Refining a minibinder against a But2 domain protein

The surface this binder covers is made mostly of loops, with a few strand residues and a short helical turn. It offers exposed backbone, aromatic and aliphatic side chains, and scattered charges. It belongs to the ubiquitin 3 binding protein But2 C-terminal domain-containing protein of an unclassified Monosporascus, and the sequence may represent just one domain. All structures and binding outcomes here are computed, and none is an experimental measurement.

Target: MTPPSTPMGTGSPEELPQPTMYNLNSSDADRGEPPVDYFQVEAQEEVSIEQAAVFRGIPAGARLCKLMWRQAGSAERCFSVDGHGLTAVRQLSGFPGEDEPVTFNSLRAFDRGNATTFSPDFSFWPDHDGPFEHMAGAMTCSQEIYLRIAVNRSYGDGSIYLDQDEKNGFYIQYTL

Starting binder: QDDDYREIKILLQIIREFLQQVAQFFADDDDDDDDDEQELEKYIILLEWFQEFLAFFRKFIKRQQ

Backbone model:
């Protein structure tokens, strides 16, 4: 008699650690910039810098998708928060095509009013050595996931920087 | 000490983030496109997060001794 099949959630989780990150500048809302390798968002008076994050390569059949972020030990990272570090992360319904610039304005068409949102709070975490892994939220799995990330201006001005690499920043965890 | 205040603030951040995810899970009406298995998966993830929160909370209490 063979044992029953392993239930859902008992397999080893997989990670997709390297989103493509794009800067979005409210003061130059039609300007496209090349991708960057860091997480940085800020809201200072009249100016905001947001980011878009694109995850590609989640396999078909993936389950239990989670938006995650992590911080390495303090000696292996740059991580700072000024003001407050509460964010709003919104899942976009799509993304500009390969030949279209990714801009503050071009993403507006994909930012639905009922978008799934997450609110990871980066405040006070720079003062902790680490390492730590954090869950930002559960999401429906898709082969591509598009996010718009901003400071939550309801709490005033804020600025967040964190490296975006194999030990730091946003990633997706899933199970096959 | 200052370390105690920082850890209390971190604990409160984690609690707030957890409660926000719970509220979002029960308020998400755009799940019209999700089937029952996708909703079950989100529920499983929420329960796993609750277990991780309890583990962090236990470590926090242990350090206060």
């Amino acid at each position: 008699m063979t044992p029953p099949s392993t239930p859902m959630g008992t397999g080893s989780p997989e990670e997709l650690p390297q989103p493509t990150m794009y800067n979005l500048n409210s003061s130059d809302a039609d300007r496209g910039e090349p991708p960057v390798d860091y997480f940085q968002v800020e809201a200072q008076e009249e100016v905001s810098i947001e980011q878009a994050a694109v995850f590609r390569g989640i396999p078909a059949g993936a389950r239990l998708c989670k938006l995650m972020w992590r911080q390495a030990g303090s000696a292996e990272r740059c991580f700072s928060v000024d003001g407050h570090g509460l964010t709003a992360v919104r899942q976009l319904s799509g993304f500009p095509g390969e030949d279209e610039p990714v801009t503050f304005n071009s993403l507006r068409a994909f930012d639905r009013g009922n978008a799934t949102t997450f609110s990871p709070d980066f405040s006070f975490w720079p003062d902790h050595d680490g390492p730590f892994e954090h869950m930002a939220g559960a999401m429906t799995c898709s082969q591509e996931i598009y996010l718009r990330i901003a400071v939550n201006r309801s709490y005033g001005d804020g600025s967040i920087y964190l490296d975006q690499d194999e030990k730091n920043g946003f990633y997706i965890q899933y199970t096959l | 000490q200052d370390d105690d205040y920082r850890e209390i603030k971190i604990l409160l951040q984690i609690i707030r983030e957890f409660l926000q995810q719970v509220a979002q899970f029960f308020a998400d009406d755009d799940d019209d496109d999700d089937d029952d298995e996708q909703e079950l998966e989100k529920y499983i993830i929420l329960l796993e997060w609750f277990q991780e929160f309890l583990a962090f909370f236990r470590k926090f209490i242990k350090r206060q001794q």

The 65-residue binder lays two helices on the target. Helix 1 follows the target's T117 to H128 stretch, while helix 2 covers its R63, L64 and K66 and its M135 to T140 stretch. Each trial makes one or more replacements in the parent, the best design so far.

Trial 1 combines D28→E in helix 1 with K42→R and E48→I in helix 2. Binder D28 has no steady contact, K42 lies against target A138, M139 and T140 and hydrogen bonds to T140, and E48 forms a salt bridge with target K66. The predicted effect on binding, judged against the parent, is a reduction. No reliable pose emerges. Isoleucine cannot pair with the lysine's charge, a plausible cost, though the other replacements may contribute.

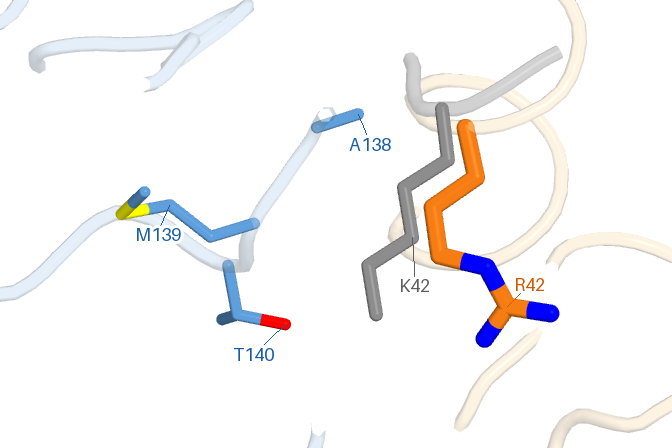
K42→R near target A138, M139 and T140, with the old side chain gray, the new one orange and target residues blue. Only one of the repeated predictions is pictured each time, with dashes for its possible hydrogen bonds; the text follows the consensus of the predictions, so the two can differ.

Trial 2 makes E7→Q, Q13→F and I45→Y. In helix 1, E7 has no lasting partner, while Q13 hydrogen bonds to target D121 and the backbone of D121 and S123. On helix 2, I45 nestles among target L64, K66, M135 and A138. Think of this set as a predicted downgrade to binding. The model cannot place the variant with confidence, perhaps because an aromatic ring is too large at one or both contact positions.

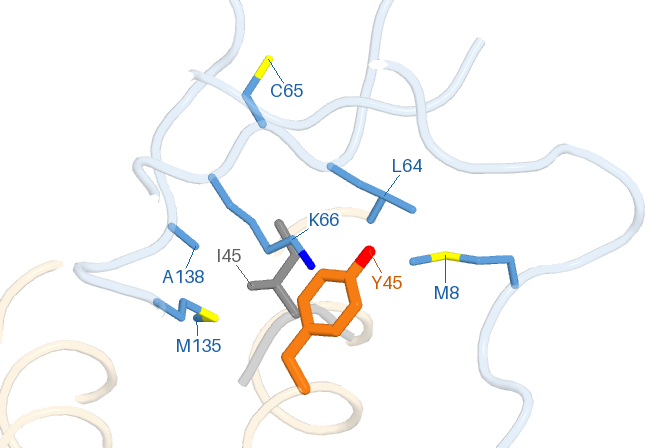
I45→Y among target residues including L64, K66, M135 and A138.

Trial 3 tries R6→K, I44→W and E48→G. R6, early in helix 1, rests on target D127, I44 in helix 2 touches target L64, and E48 pairs with K66. Benchmarked against the parent, the variant ranks lower for predicted binding. Its position on the target is uncertain. Glycine gives up the salt bridge and tends to destabilize helices, and tryptophan adds considerable bulk, so either could be responsible.

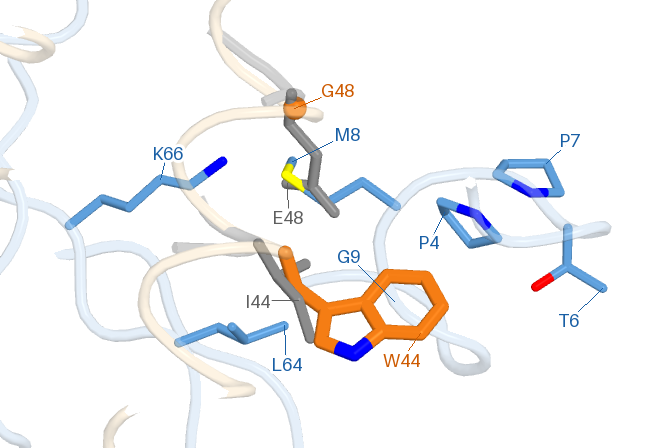
I44→W and E48→G with target L64, K66 and nearby N-terminal residues.

Trial 4 brings together E17→Q, D30→L and E48→M. E17, midway along helix 1, lies against target P120 and hydrogen bonds to the backbone of D121. D30 makes no regular contact, and E48 is the partner of target K66. What these replacements produce is weaker predicted binding, with no dependable pose. Every replacement of E48 so far has removed its charge and accompanied a loss, which suggests the salt bridge matters without isolating it.

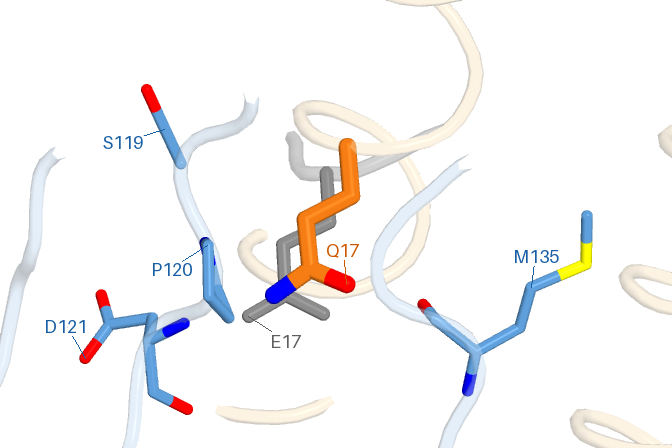
E17→Q beside target S119, P120, D121 and M135.

Trial 5 makes E17→Y, Q24→T and I45→F. Binder E17 meets target P120 and D121, Q24 touches target T117 farther along helix 1, and I45 sits between target L64 and M135. The computed effect on binding is strongly detrimental. The complex has no trustworthy arrangement. A ring may again crowd the space around position 45, although tyrosine also displaces the glutamate that accepted a backbone hydrogen bond.

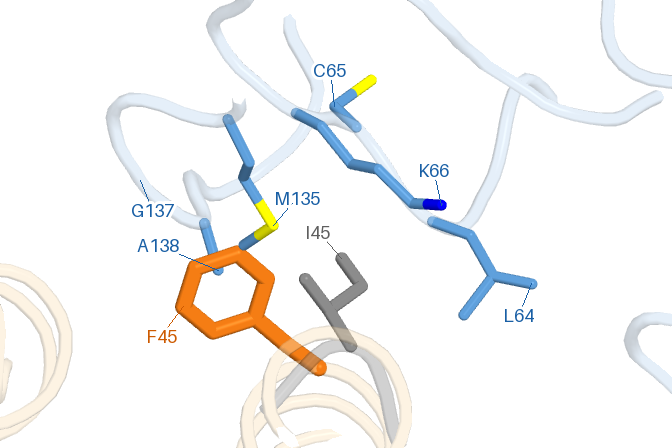
I45→F near target L64, K66, M135 and A138, with the variant laid onto the earlier design's pose.

Trial 6 introduces K9→F and Q13→L in helix 1 and D33→T in the connecting loop. K9 leans on target F124, Q13 hydrogen bonds to target D121 and S123, and D33 has no steady contact. Judged against the parent, the predicted effect is an improvement, and all three replacements carry forward. F9 stays on F124, L13 rests against D121, S123 and F124, and T33 remains unengaged. Binder Q21 and Q24 gain hydrogen bonds to target T117, and W49 reaches target A136. Nonpolar cover for F124 may help, but no single replacement can take the credit.

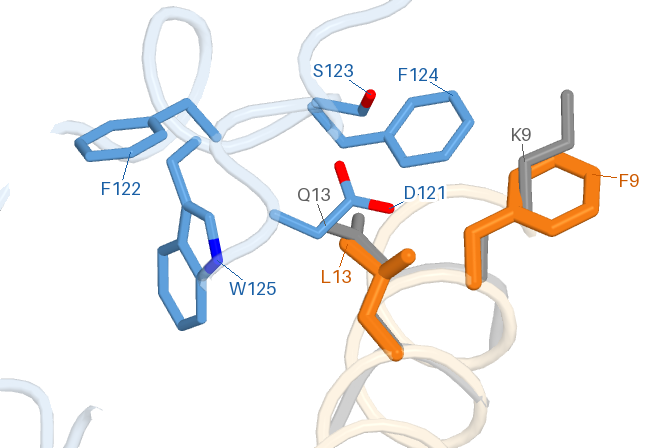
Q13→L and K9→F along target residues D121 to W125.

Trial 7 changes helix 1 with L13→A, Q20→L and Q24→F. L13 contacts target D121, S123 and F124, Q20 hydrogen bonds to target S119, and Q24 bonds to both the side chain and backbone of target T117. Think of this combination as a large downgrade in predicted binding. No convincing pose is found. Leucine and phenylalanine side chains cannot replace the glutamines' hydrogen bonds, which may leave the target's polar loop poorly matched.

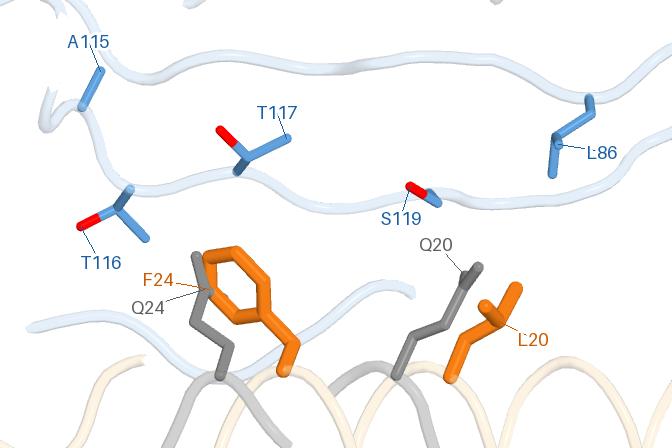
Q24→F and Q20→L near target L86, A115, T116, T117 and S119.

Trial 8 makes L13→A alone, shortening the side chain that lies on target D121, S123 and F124. Benchmarked against the parent, this variant ranks higher for predicted binding and becomes the new parent. A13 touches only D121, while binder I10 now reaches F124. A small, helix-favoring residue probably lets the helix settle more comfortably here. The result also points to the glutamine replacements, singly or together, as the trouble in trial 7.

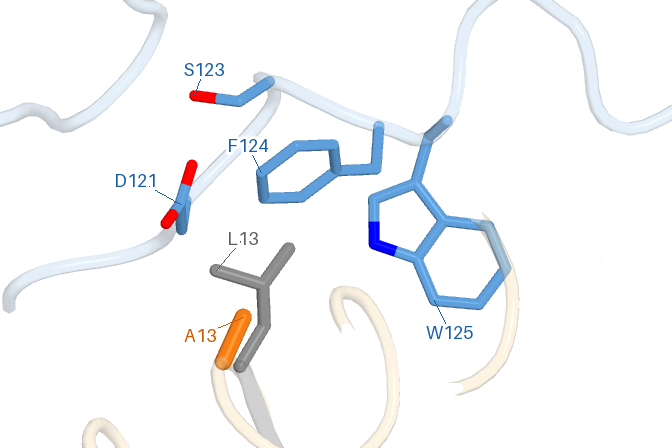
L13→A beside target D121, S123, F124 and W125.

Trial 9 combines F9→K, I10→Y and D28→M, all in helix 1. F9 touches target F124, I10 contacts target F124 and W125, and D28 has no persistent partner. What the set produces is much weaker predicted binding. The binder shifts, so that K9 only grazes D127, Y10 lies on W125 and H128, and M28 finds no steady contact. Binder A13 leaves target D121, and E17 leaves P120 and bonds to H134. The altered seating may explain the loss, but which replacement drives it is unclear.

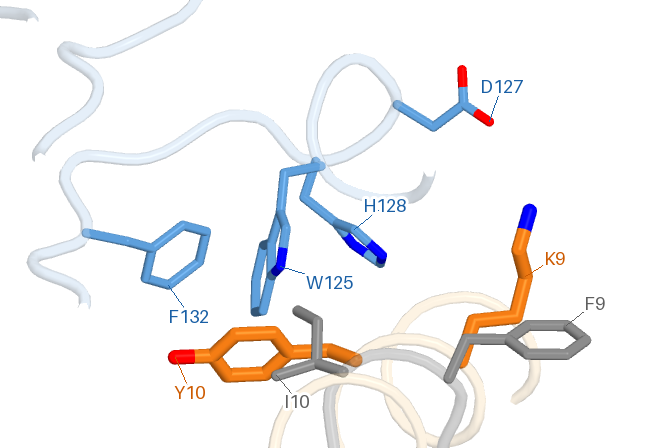
I10→Y and F9→K near target W125, D127, H128 and F132, with the old binder laid onto the new pose.

Trial 10 makes Q21→N in helix 1 and Q38→E and F56→L in helix 2. Q21 bonds to the target's T117 backbone and touches G137, Q38 rests on target T140, and F56 contacts target F132. The modelled effect on binding is strongly unfavorable. N21 bonds instead to the backbone of A136 and A138, E38 hydrogen bonds to T140, and L56 meets W125. Binder Q24 loses its bond to the T117 side chain. With contacts both gained and lost, the size of the drop has no clear explanation.

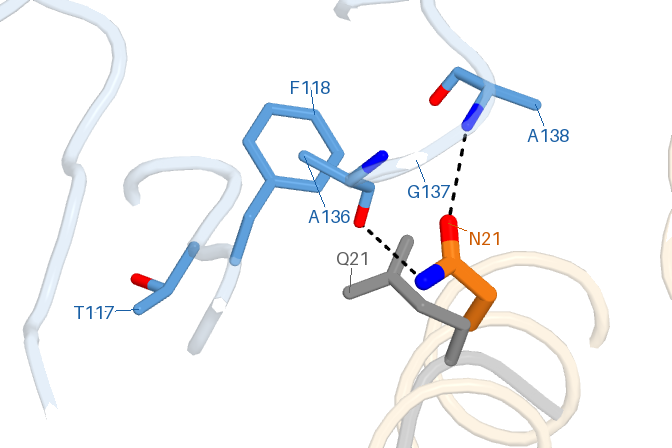
Q21→N between target T117 and F118 and target A136 to A138.

Trial 11 tries F9→W, E17→I and I44→V. F9 lies on target F124, E17 touches target S119 and P120 and bonds to the D121 backbone, and I44 contacts target M8 and L64. The predicted effect, relative to the parent, is a large reduction in binding. The pose cannot be settled. Isoleucine has no way to accept that backbone hydrogen bond, one possible cause alongside the size changes at positions 9 and 44.

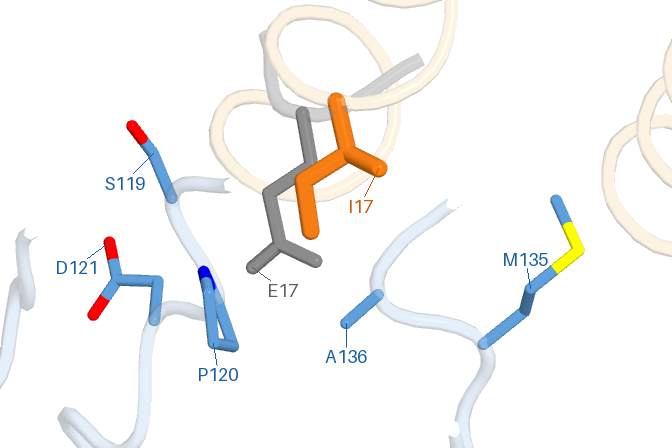
E17→I near target S119, P120, D121, M135 and A136.

Trial 12 makes I10→Y and D29→V in helix 1 and D34→L in the loop. I10 contacts target F124 and W125, while neither aspartate has a steady partner. Think of these replacements as a predicted upgrade, and all three pass into the parent. Y10 spans F124, W125 and H128, V29 has no regular contact, and L34 just brushes T140. Binder I14 gains contact with target W125 and Q20 with F118, although K42 loses its hydrogen bond to T140. Tyrosine plausibly suits this aromatic patch, but it also appeared in trial 9, so its companions matter. Removing acidic residues may contribute as well.

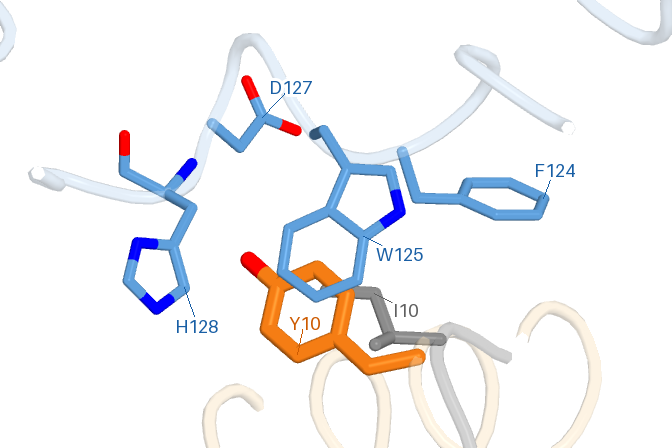
I10→Y with target F124, W125, D127 and H128.

Trial 13 combines E17→S, V22→A and Q38→E. E17 holds the target's P120 and D121 segment, V22 in helix 1 has no steady contact, and Q38 touches target T140. Set beside the parent, the variant ranks lower for computed binding. S17 bonds to the backbone of S119 and D121 but no longer lies on P120, A22 stays unengaged, and E38 remains on T140. Binder D28 loses a hydrogen bond to target T116 that it makes in this parent. Serine's short reach could matter, as could Q38→E, which this trial shares with trial 10.

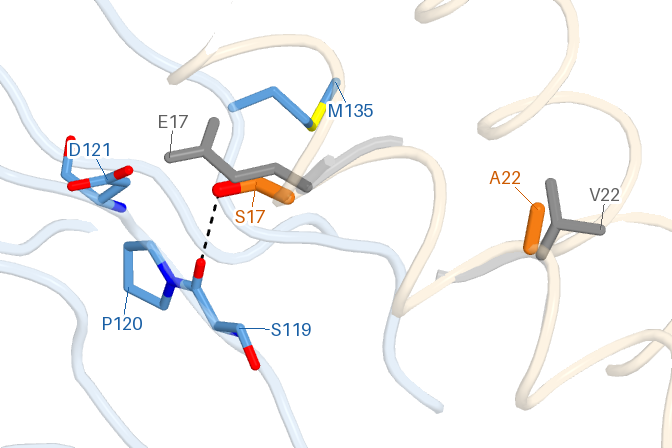
E17→S and V22→A with target S119, P120, D121 and M135.

Trial 14 makes Q21→N, Q24→E and D28→M along helix 1. Q21 bridges the backbone of target T117 and A138, Q24 touches T116 and hydrogen bonds to T117, and D28 bonds to T116. What these changes produce is far weaker modelled binding. N21 bonds to the A136 backbone, E24 only skims A115 to T117, and M28 touches T116 without a hydrogen bond. Binder Q20 also loses its bond to T117. The polar network probably unravels, since glutamate lacks glutamine's hydrogen bond donor and methionine is a poor partner for a hydroxyl.

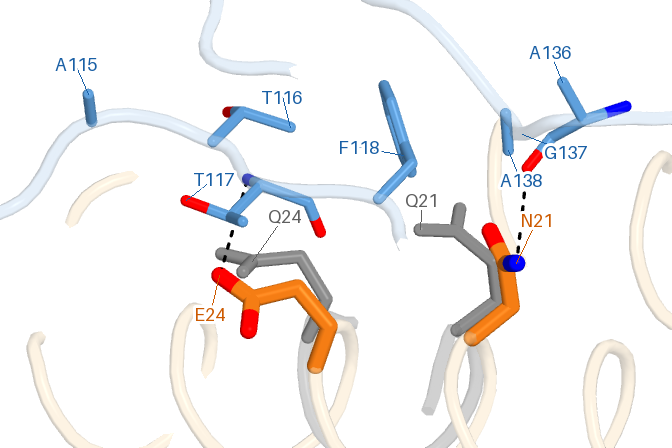
Q21→N and Q24→E near target A115 to F118 and A136 to A138.

Trial 15 tests F9→K alone, at the position resting on target F124. The predicted effect on binding is about neutral, and the parent keeps F9. K9 still lies on F124, presumably through its hydrocarbon stem, although binder Q20 loses contacts with target T117 to S119. The ring seems dispensable in this parent, which hints that other replacements drove trials 6 and 9.

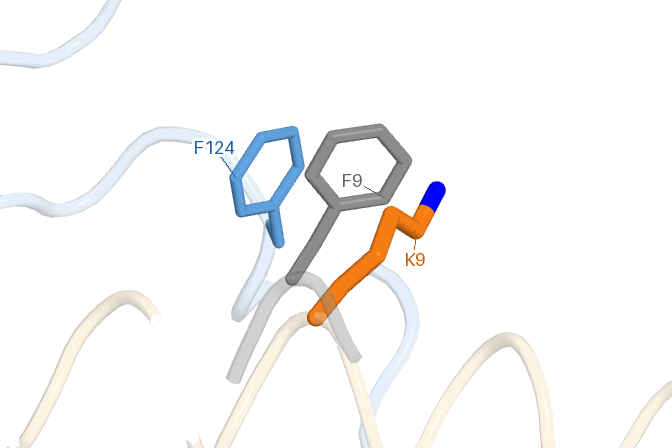
F9→K beside target F124.

Trial 16 brings in F9→W, E17→N and I45→Q. F9 touches target F124, E17 meets target P120 and the D121 backbone, and I45 sits among target L64, K66, M135 and A138. Judged against the parent, the effect is a large predicted reduction. The model gives no firm placement. Asparagine may fall short at position 17, and glutamine puts a polar group in a largely nonpolar site. F9→W, shared with trial 11, also remains a suspect.

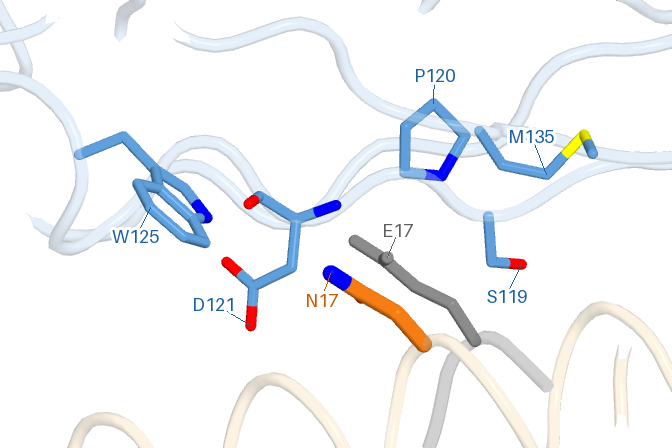
E17→N near target S119 to D121, W125 and M135, with the variant laid onto the earlier design's pose.

Trial 17 makes Q21→N alone. Q21 bonds to the backbone of target T117 and A138 and touches F118 and G137. Think of this replacement as roughly neutral for predicted binding, so Q21 stays. N21 keeps F118 and bonds to the A136 and A138 backbone, while binder Q20 and Q24 lose bonds to the T117 side chain. The shorter amide apparently finds adequate alternative partners. This directs suspicion toward Q24→E and D28→M in trial 14 and, less directly, Q38→E and F56→L in trial 10.

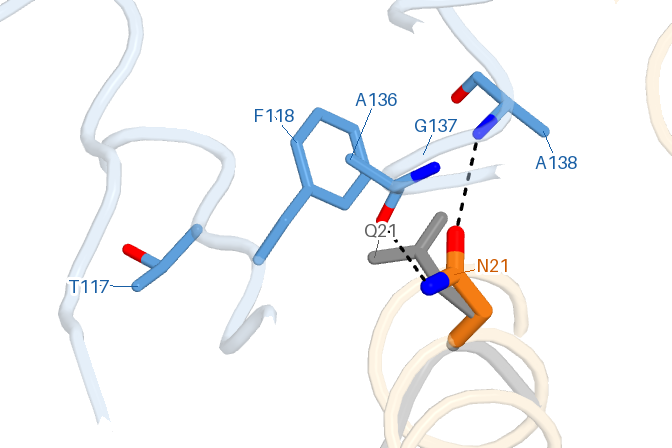
Q21→N with target T117, F118, A136, G137 and A138.

The best design overall comes from trial 12. It carries K9→F, I10→Y, Q13→A, D29→V, D33→T and D34→L, has a confidently modelled interface, and is predicted to bind far better than the start.

Final binder: QDDDYREIFYLLAIIREFLQQVAQFFADVDDDTLDDEQELEKYIILLEWFQEFLAFFRKFIKRQQ

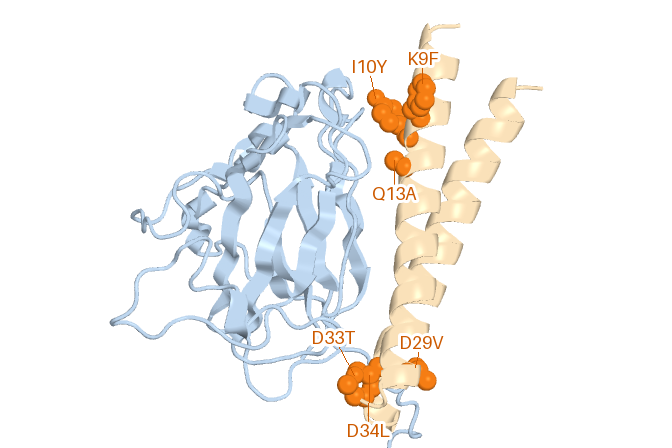
The final complex, with the target pale blue, the binder pale orange and side chains that differ from the start as orange spheres.

Against this target, the predictions favor a helix 1 that changes character along its length. Binder Y10 and I14 cover the aromatic patch of target F124, W125 and H128, and position 9 accepts phenylalanine or lysine. Position 13 favors a small side chain, with alanine over leucine the only improvement traced to a single replacement. Farther along, the target calls for polar partners: R16 and E17 at D121, and Q20, Q21, Q24 and D28 along T116 to S119, with asparagine tolerated at 21. On helix 2, the predictions favor aliphatic I44 and I45 against target L64, W49 on M135, and acidic E48 opposite K66.

The changes to approach warily are replacing E17, removing the charge at 48, putting an aromatic or polar residue at 45, and giving up the amides at 20 and 24. Tryptophan at 9, methionine at 28 and glutamate at 38 also appear only in variants predicted to bind less well. Each of these cautions rests on combined replacements, so it is less certain than the preference for alanine at 13.